A loop proline, flanked by the histidines and glutamates of neighbouring strands, marks the binding site on this target, an ArsR family transcriptional regulator from Saprospira. The binder is a nanobody. All structures and outcomes here are computed predictions, with no experimental support.

Target: MPTPVNKSYHFSDQETEIQFQFKDLRKIVLDLRALNHELRQKIVQLLLANGPMTVTQLYVKLRIEQSVASQHLAILRKANIVVAEREGKFIHYHIHQEQLEAVKALLLGLQ

Starting nanobody: EVQLVESGGGLVQAGGSLRLSCVASGIAVDRLSAAWYRQPPGNERDWVATIYKSDLNYADSVKGRFTVSRDNAKNTLYLQMNSLEPEDTATYYCWDFKRDIWGQGTLVTVSS

Co-folded model of the target and the binder:
């Protein structure tokens, strides 16, 4: 028997119950999945330690191929965990602190 | 053309405070994607803080002591530095990381 996908899901205390739509729950799962990878966690740690970095600085420091770094940065960007800034010659990635804190808070609330 | 000019550096005793300014021209400061970096003598540049829209990030070594803010009227980005330590001695730079434009830097010396 499949569980109904539209069933309400509750994360908060009883005083401030919030009813999730299935679309909202799917987004939260995708954001958590973006952090559920060892290499993406290392990328986030580097950005938290070093501030904005180019893909070159990241793949050199991680000792991985450029295409691998770019692929993982794209996943983090789609989850809004990192922001890509471009107008000049280089693209700099930096942490979206508000989103990272939101995802961390959700993770801690599920534990 | 975007230009950034830092000022406000100087000599300060440990435990003291100092406010650095980064005056922007060619862009409104509320549209600036900026970071503060510092270069201690004989060392590489270290990240200090980033401001992006309303989102603020700080390096662990300065968290709770340093604050970034904007003054739109003066088109200026500030770095307020409190509880200064000798380890904070460095040339401080502001950086438009979207356009890859650096200021010339301002020297901060913290004496023990």
């Amino acid at each position: 028997m499949p569980t109904p996908v539209n069933k309400s899901y509750h994360f908060s205390d009883q005083e401030t119950e919030i009813q999730f739509q299935f679309k909202d729950l799917r987004k939260i799962v995708l954001d958590l999945r973006a952090l559920n990878h060892e290499l993406r966690q290392k990328i986030v740690q580097l950005l938290l330690a070093n501030g904005p970095m180019t893909v070159t600085q990241l793949y050199v420091k991680l000792r991985i191929e450029q295409s691998v770094a770019s692929q993982h940065l794209a996943i983090l960007r789609k989850a809004n965990i990192v922001v890509a800034e471009r107008e000049g010659k280089f693209i700099h990635y930096h942490i979206h602190q508000e989103q990272l804190e939101a995802v961390k808070a959700l993770l801690l609330g599920l534990q | 053309e975007v230009q950034l000019v830092e000022s406000g550096g100087g000599l300060v005793q440990a435990g003291g405070s100092l406010r650095l300014s980064c005056v922007a021209s060619g862009i409104a400061v509320d549209r600036l994607s900026a970071a503060w970096y510092r270069q201690p003598p004989g060392n590489e540049r270290d990240w200090v803080a980033t401001i992006y829209k309303s989102d603020l990030n700080y390096a662990d070594s300065v968290k709770g002591r340093f604050t970034v803010s904007r003054d739109n009227a003066k088109n200026t980005l500030y770095l307020q530095m409190n509880s200064l330590e000798p380890e904070d001695t460095a040339t401080y730079y502001c950086w438009d990381f979207k356009r890859d434009i650096w200021g010339q830097g301002t020297l901060v010396t913290v004496s023990s």

Numbering is sequential along each chain, not by an antibody scheme. In the starting binder's CDR3, Trp95 and Phe97 cover target Pro52 and His92, while Lys98 and Arg99 meet the acidic stretch from target Glu85 to Glu87. In CDR2, Tyr52 lies on the strands, and Asp55 and Asn57 hydrogen-bond to the target's backbone. Framework Tyr37 and Trp47 meet the helix end around target Asn50.

Each variant mutates the best binder so far, called the parent, and is compared with it.

## Variant 1: D100S

D100S is a predicted regression from the parent. Asp100 in CDR3 only grazes target His92, yet the serine variant cannot be placed reliably on the target. So marginal a contact does not explain the loss, though the aspartate may help shape its own loop.

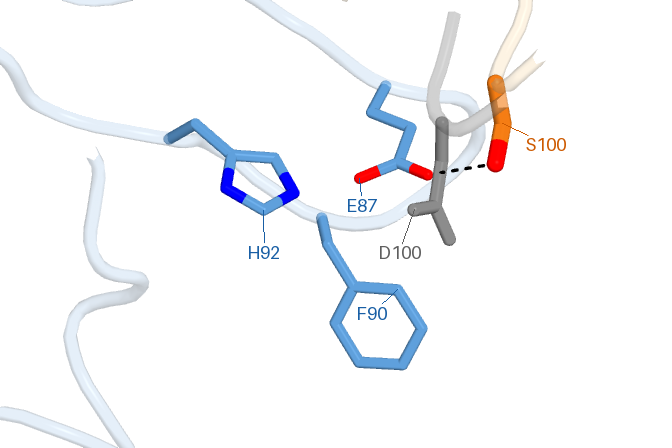
D100S near target Glu87, Phe90 and His92, with the old side chain gray, the new one orange and target residues blue. In every panel, a dashed line is a polar contact in that particular model; the text goes by what most predictions agree on, which may be fewer bonds.

## Variant 2: W95T

W95T is likely a large improvement, and it is carried forward. Trp95 rests against target Pro52 and His92, whereas threonine makes no lasting contact. Binder Trp47 now reaches Pro52, although hydrogen bonds from binder Tyr37, Tyr52 and Lys98 to target Asn50, Glu85 and Glu87, respectively, disappear. Removing the bulky ring may let the surfaces settle together better.

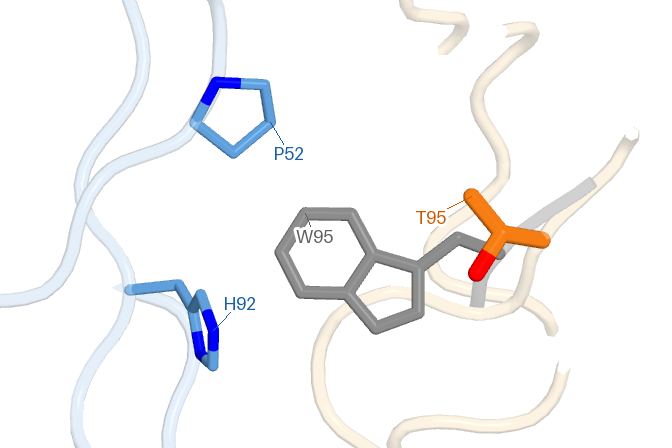
W95T beside target Pro52 and His92.

## Variant 3: K98H

K98H is predicted to make the binder far less potent at binding the target. Lys98 lies along target Glu85, Arg86 and Glu87, and with histidine no dependable binding arrangement emerges. A short, mostly neutral ring probably suits this acidic stretch less well than a flexible, positively charged chain.

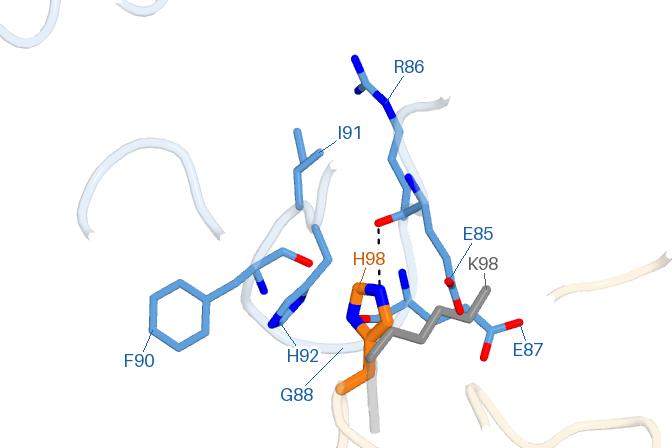
K98H with target Glu85, Arg86, Glu87 and nearby residues.

## Variant 4: F97V

When F97V is modelled, the complex is greatly destabilized. Phe97 nestles among target Pro52, Glu85, His92 and His94, and its backbone hydrogen-bonds to His92. The valine variant has no convincing placement, perhaps because its side chain is too small to span this patch.

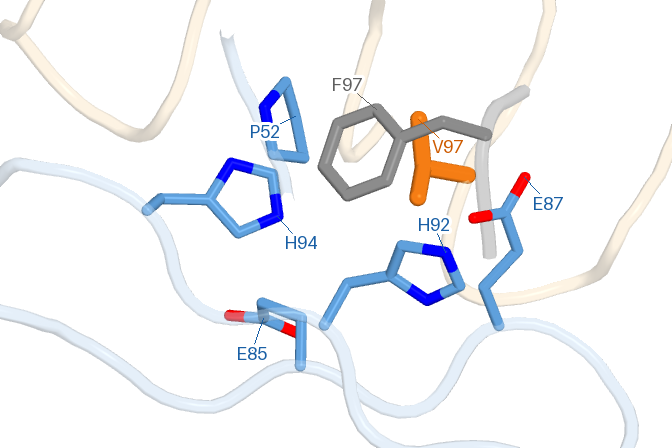
F97V among target Pro52, Glu85, His92 and His94.

## Variant 5: F97L

The F97L variant is expected to bind much less tightly than the parent. Leucine is hydrophobic and longer than valine, but the binder's position is again uncertain. This suggests that the patch favors a flat aromatic face against its proline and histidine rings.

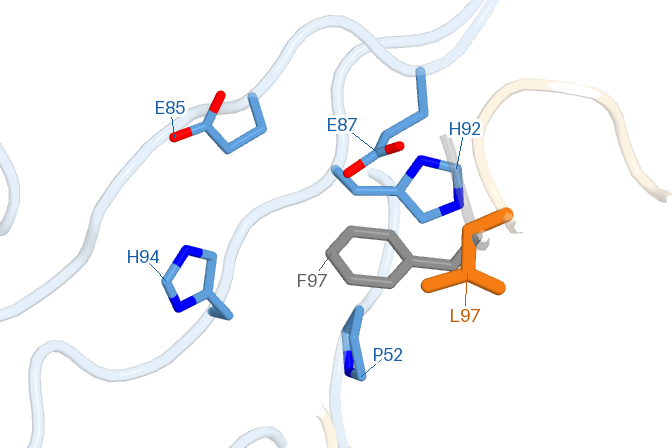
F97L among target Pro52, Glu85, His92 and His94.

## Variant 6: R99P

R99P is a large computed regression. The parent's Arg99 leans on target Glu87, while the proline variant yields no trustworthy complex. Proline removes a positive charge and restricts the CDR3 backbone, and either change could be responsible.

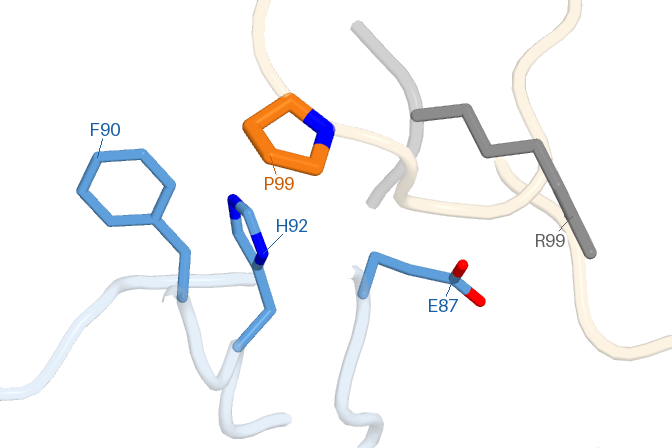
R99P near target Glu87, Phe90 and His92.

## Variant 7: K98Q

K98Q is likely a major setback. Lysine's packing along target Glu85 to Glu87 gives way to an ill-defined complex. Glutamine is flexible and polar but shorter and uncharged, so flexibility alone seems insufficient here.

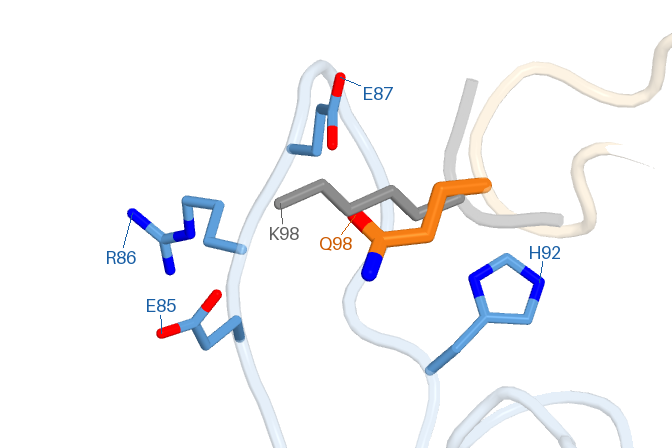
K98Q beside target Glu85, Arg86, Glu87 and His92.

## Variant 8: F97I

F97I renders predicted binding far weaker. Like valine and leucine, isoleucine gives no reliable fit in place of the ring that covers target Pro52, His92 and His94. Together, these aliphatic replacements suggest that shape matters here beyond hydrophobicity.

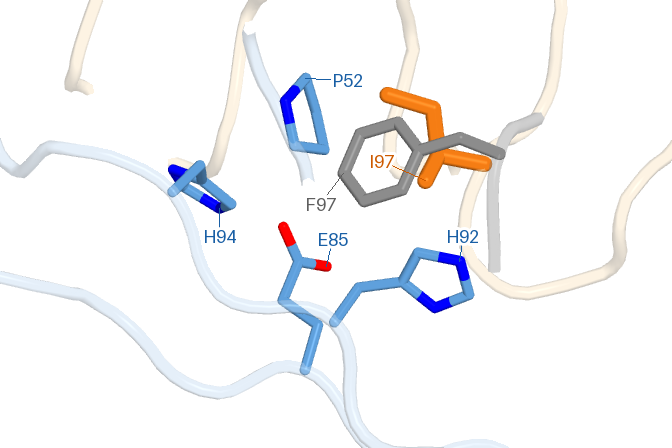
F97I laid onto the parent's pose, with target Pro52, Glu85, His92 and His94.

## Variant 9: K98T

Modelling K98T destabilizes the complex. Threonine keeps contact with target Glu85 and Glu87 but exchanges Arg86 for His92. Lost reach and charge could account for this, as for histidine and glutamine, though why threonine costs less is unclear.

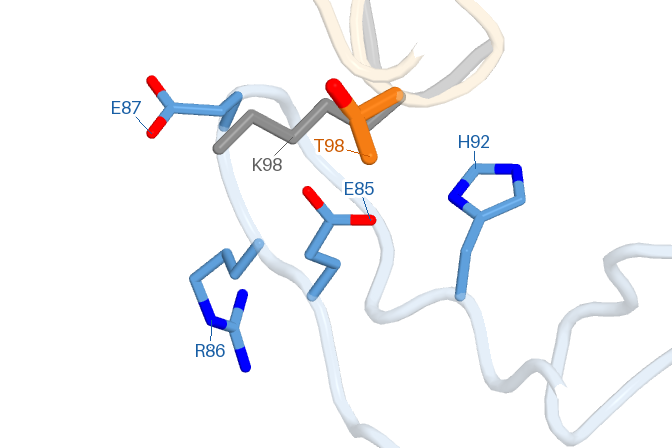
K98T beside target Glu85, Arg86, Glu87 and His92.

## Variant 10: Y52W

The Y52W variant is predicted to bind more tightly, and the mutation joins W95T in the parent. Tyr52 in CDR2 lies against target Val83, Glu85 and His94. Tryptophan keeps Val83 and His94 and trades Glu85 for His96. Its broader ring plausibly makes a better cover for the valine and histidines.

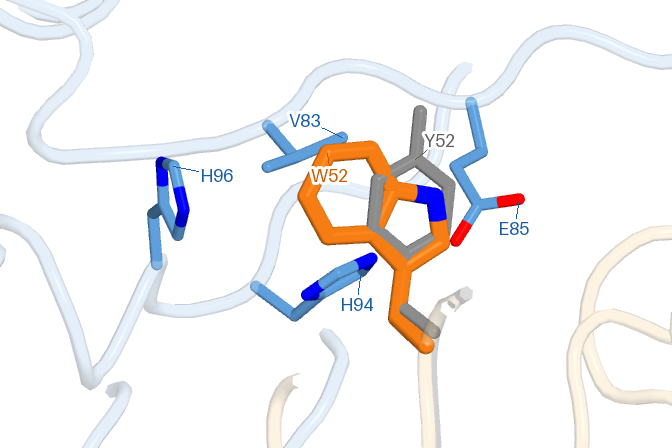
Y52W with target Val83, Glu85, His94 and His96.

## Variant 11: T50L

T50L is a computed improvement, and it is kept alongside Y52W and W95T. Thr50 in CDR2 hardly reaches target Pro52, whereas leucine presses against both Pro52 and His94. The longer nonpolar chain appears to fill spare room, outweighing a lost contact between binder Trp47 and target Ala49.

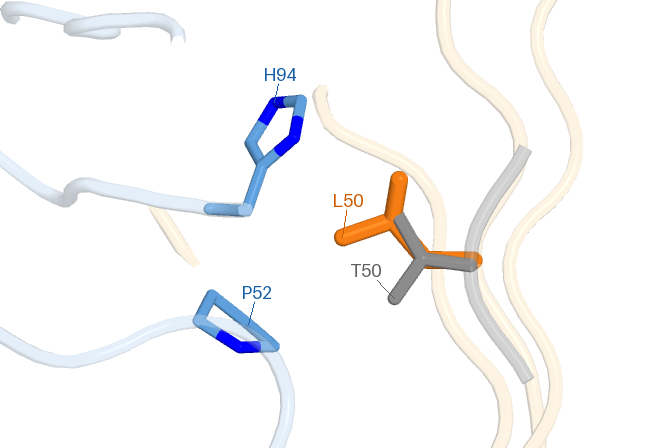
T50L beside target Pro52 and His94.

## Variant 12: D55Y

D55Y is likely a severe setback. Asp55 contacts target His96 and Gln97 and hydrogen-bonds to the backbone of Gln97 and Glu98, despite the nearby negative charge of Glu98. Tyrosine gives up those bonds and lies against target Val83, His94 and His96.

Neighbouring contacts shift too. Target Glu85 gains packing and a hydrogen bond from binder Trp52 and a salt bridge from binder Lys98, but loses the parent's hydrogen bond from Ser33. Binder Trp52 leaves target His96, and binder Phe97 leaves target His94. The gains apparently cannot replace the backbone anchoring and original packing.

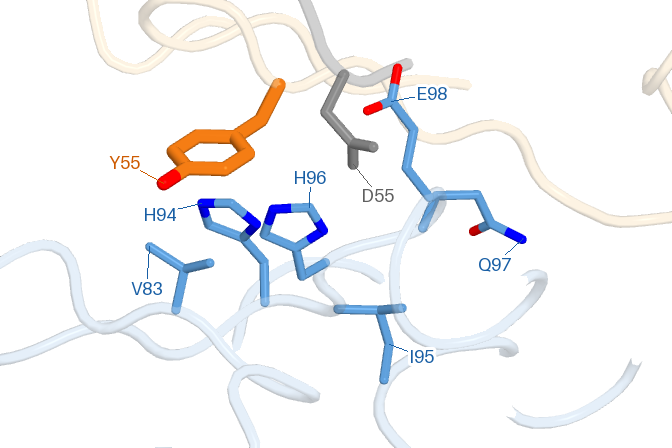
D55Y with target Val83 and His94 through Glu98.

## Variant 13: D55E

D55E makes the binder less potent in its predicted binding. Glutamate retains the packing on target His96 and Gln97, the backbone hydrogen bonds and the closeness to target Glu98, so the contacts do not explain the decline. A longer, more flexible chain may cost more to hold in place.

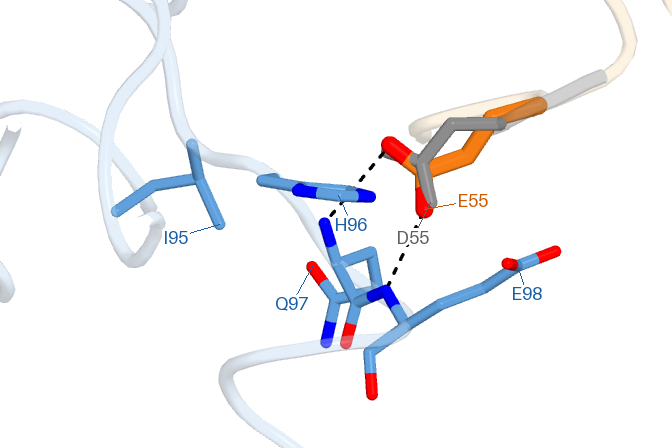
D55E near target His96, Gln97 and Glu98.

## Variant 14: N57I

With N57I, the modelled complex is strongly destabilized. Asn57 hydrogen-bonds to the backbone of target Ile95, which an isoleucine side chain cannot do, and the variant finds no clear position. This polar link probably helps align CDR2.

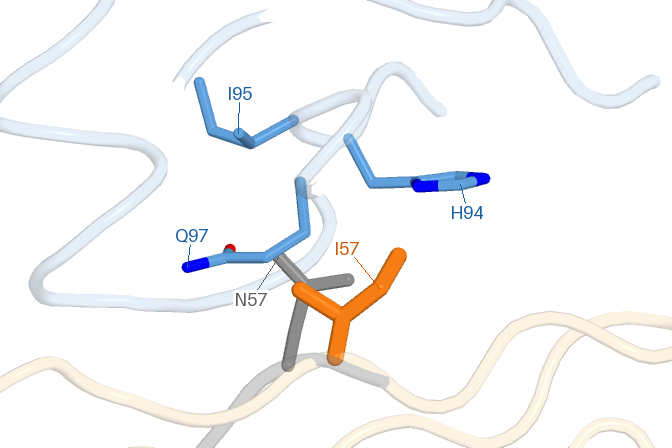
N57I near target His94, Ile95 and Gln97.

## Variant 15: R99Y

The R99Y variant is expected to bind less tightly than the parent, in which Arg99 both packs against target Glu87 and forms a salt bridge with it. Tyrosine touches target Gly88 instead, and binder Lys98 loses contact with target Glu85. As with proline, the missing positive charge is a plausible cause.

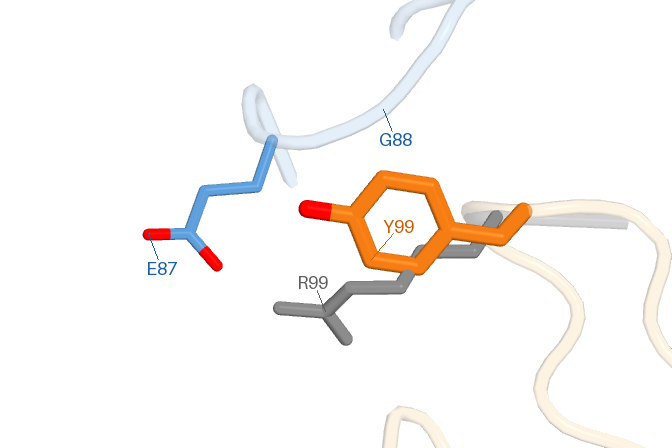
R99Y beside target Glu87 and Gly88.

## Variant 16: S54R

S54R brings essentially no predicted change, and the parent is retained. Ser54 in CDR2 only brushes target Glu98, and arginine forms no persistent contact. An opposite charge nearby does not guarantee a salt bridge.

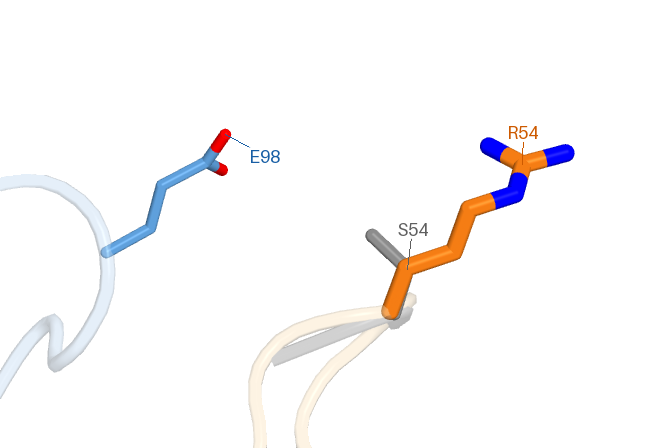
S54R near target Glu98.

## What the target wants

The best design combines T50L+Y52W+W95T. Its interface is modelled with confidence, and its predicted binding is far better than that of the starting nanobody.

Final nanobody: EVQLVESGGGLVQAGGSLRLSCVASGIAVDRLSAAWYRQPPGNERDWVALIWKSDLNYADSVKGRFTVSRDNAKNTLYLQMNSLEPEDTATYYCTDFKRDIWGQGTLVTVSS

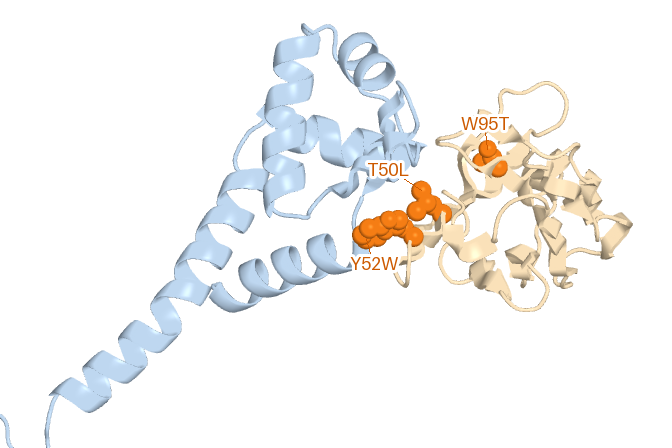
The final complex, with the target pale blue, the binder pale orange and the side chains that differ from the start as orange spheres.

The predictions favor aromatic and nonpolar cover over the target's proline and histidines. Binder Phe97 spans target Pro52, His92 and His94, with binder Leu50 and Trp47 also closing around the proline, while binder Trp52 covers target Val83, His94 and His96. Bulk does not help everywhere, since threonine is much preferred to tryptophan at binder position 95.

Around this core, the models favor specific polar partners. Short hydrogen-bonding side chains, binder Asp55 and Asn57, suit the target backbone at Ile95, Gln97 and Glu98. Long positive ones, binder Lys98 and Arg99, suit the acidic stretch at target Glu85 and Glu87, where binder Ser33 adds a hydrogen bond to Glu85.

In the binder, the predictions argue against aliphatic replacements for Phe97, longer or nonpolar residues at the backbone anchors, removal of the positive charge at 98 or 99, and serine in place of Asp100, even though that aspartate scarcely meets the target.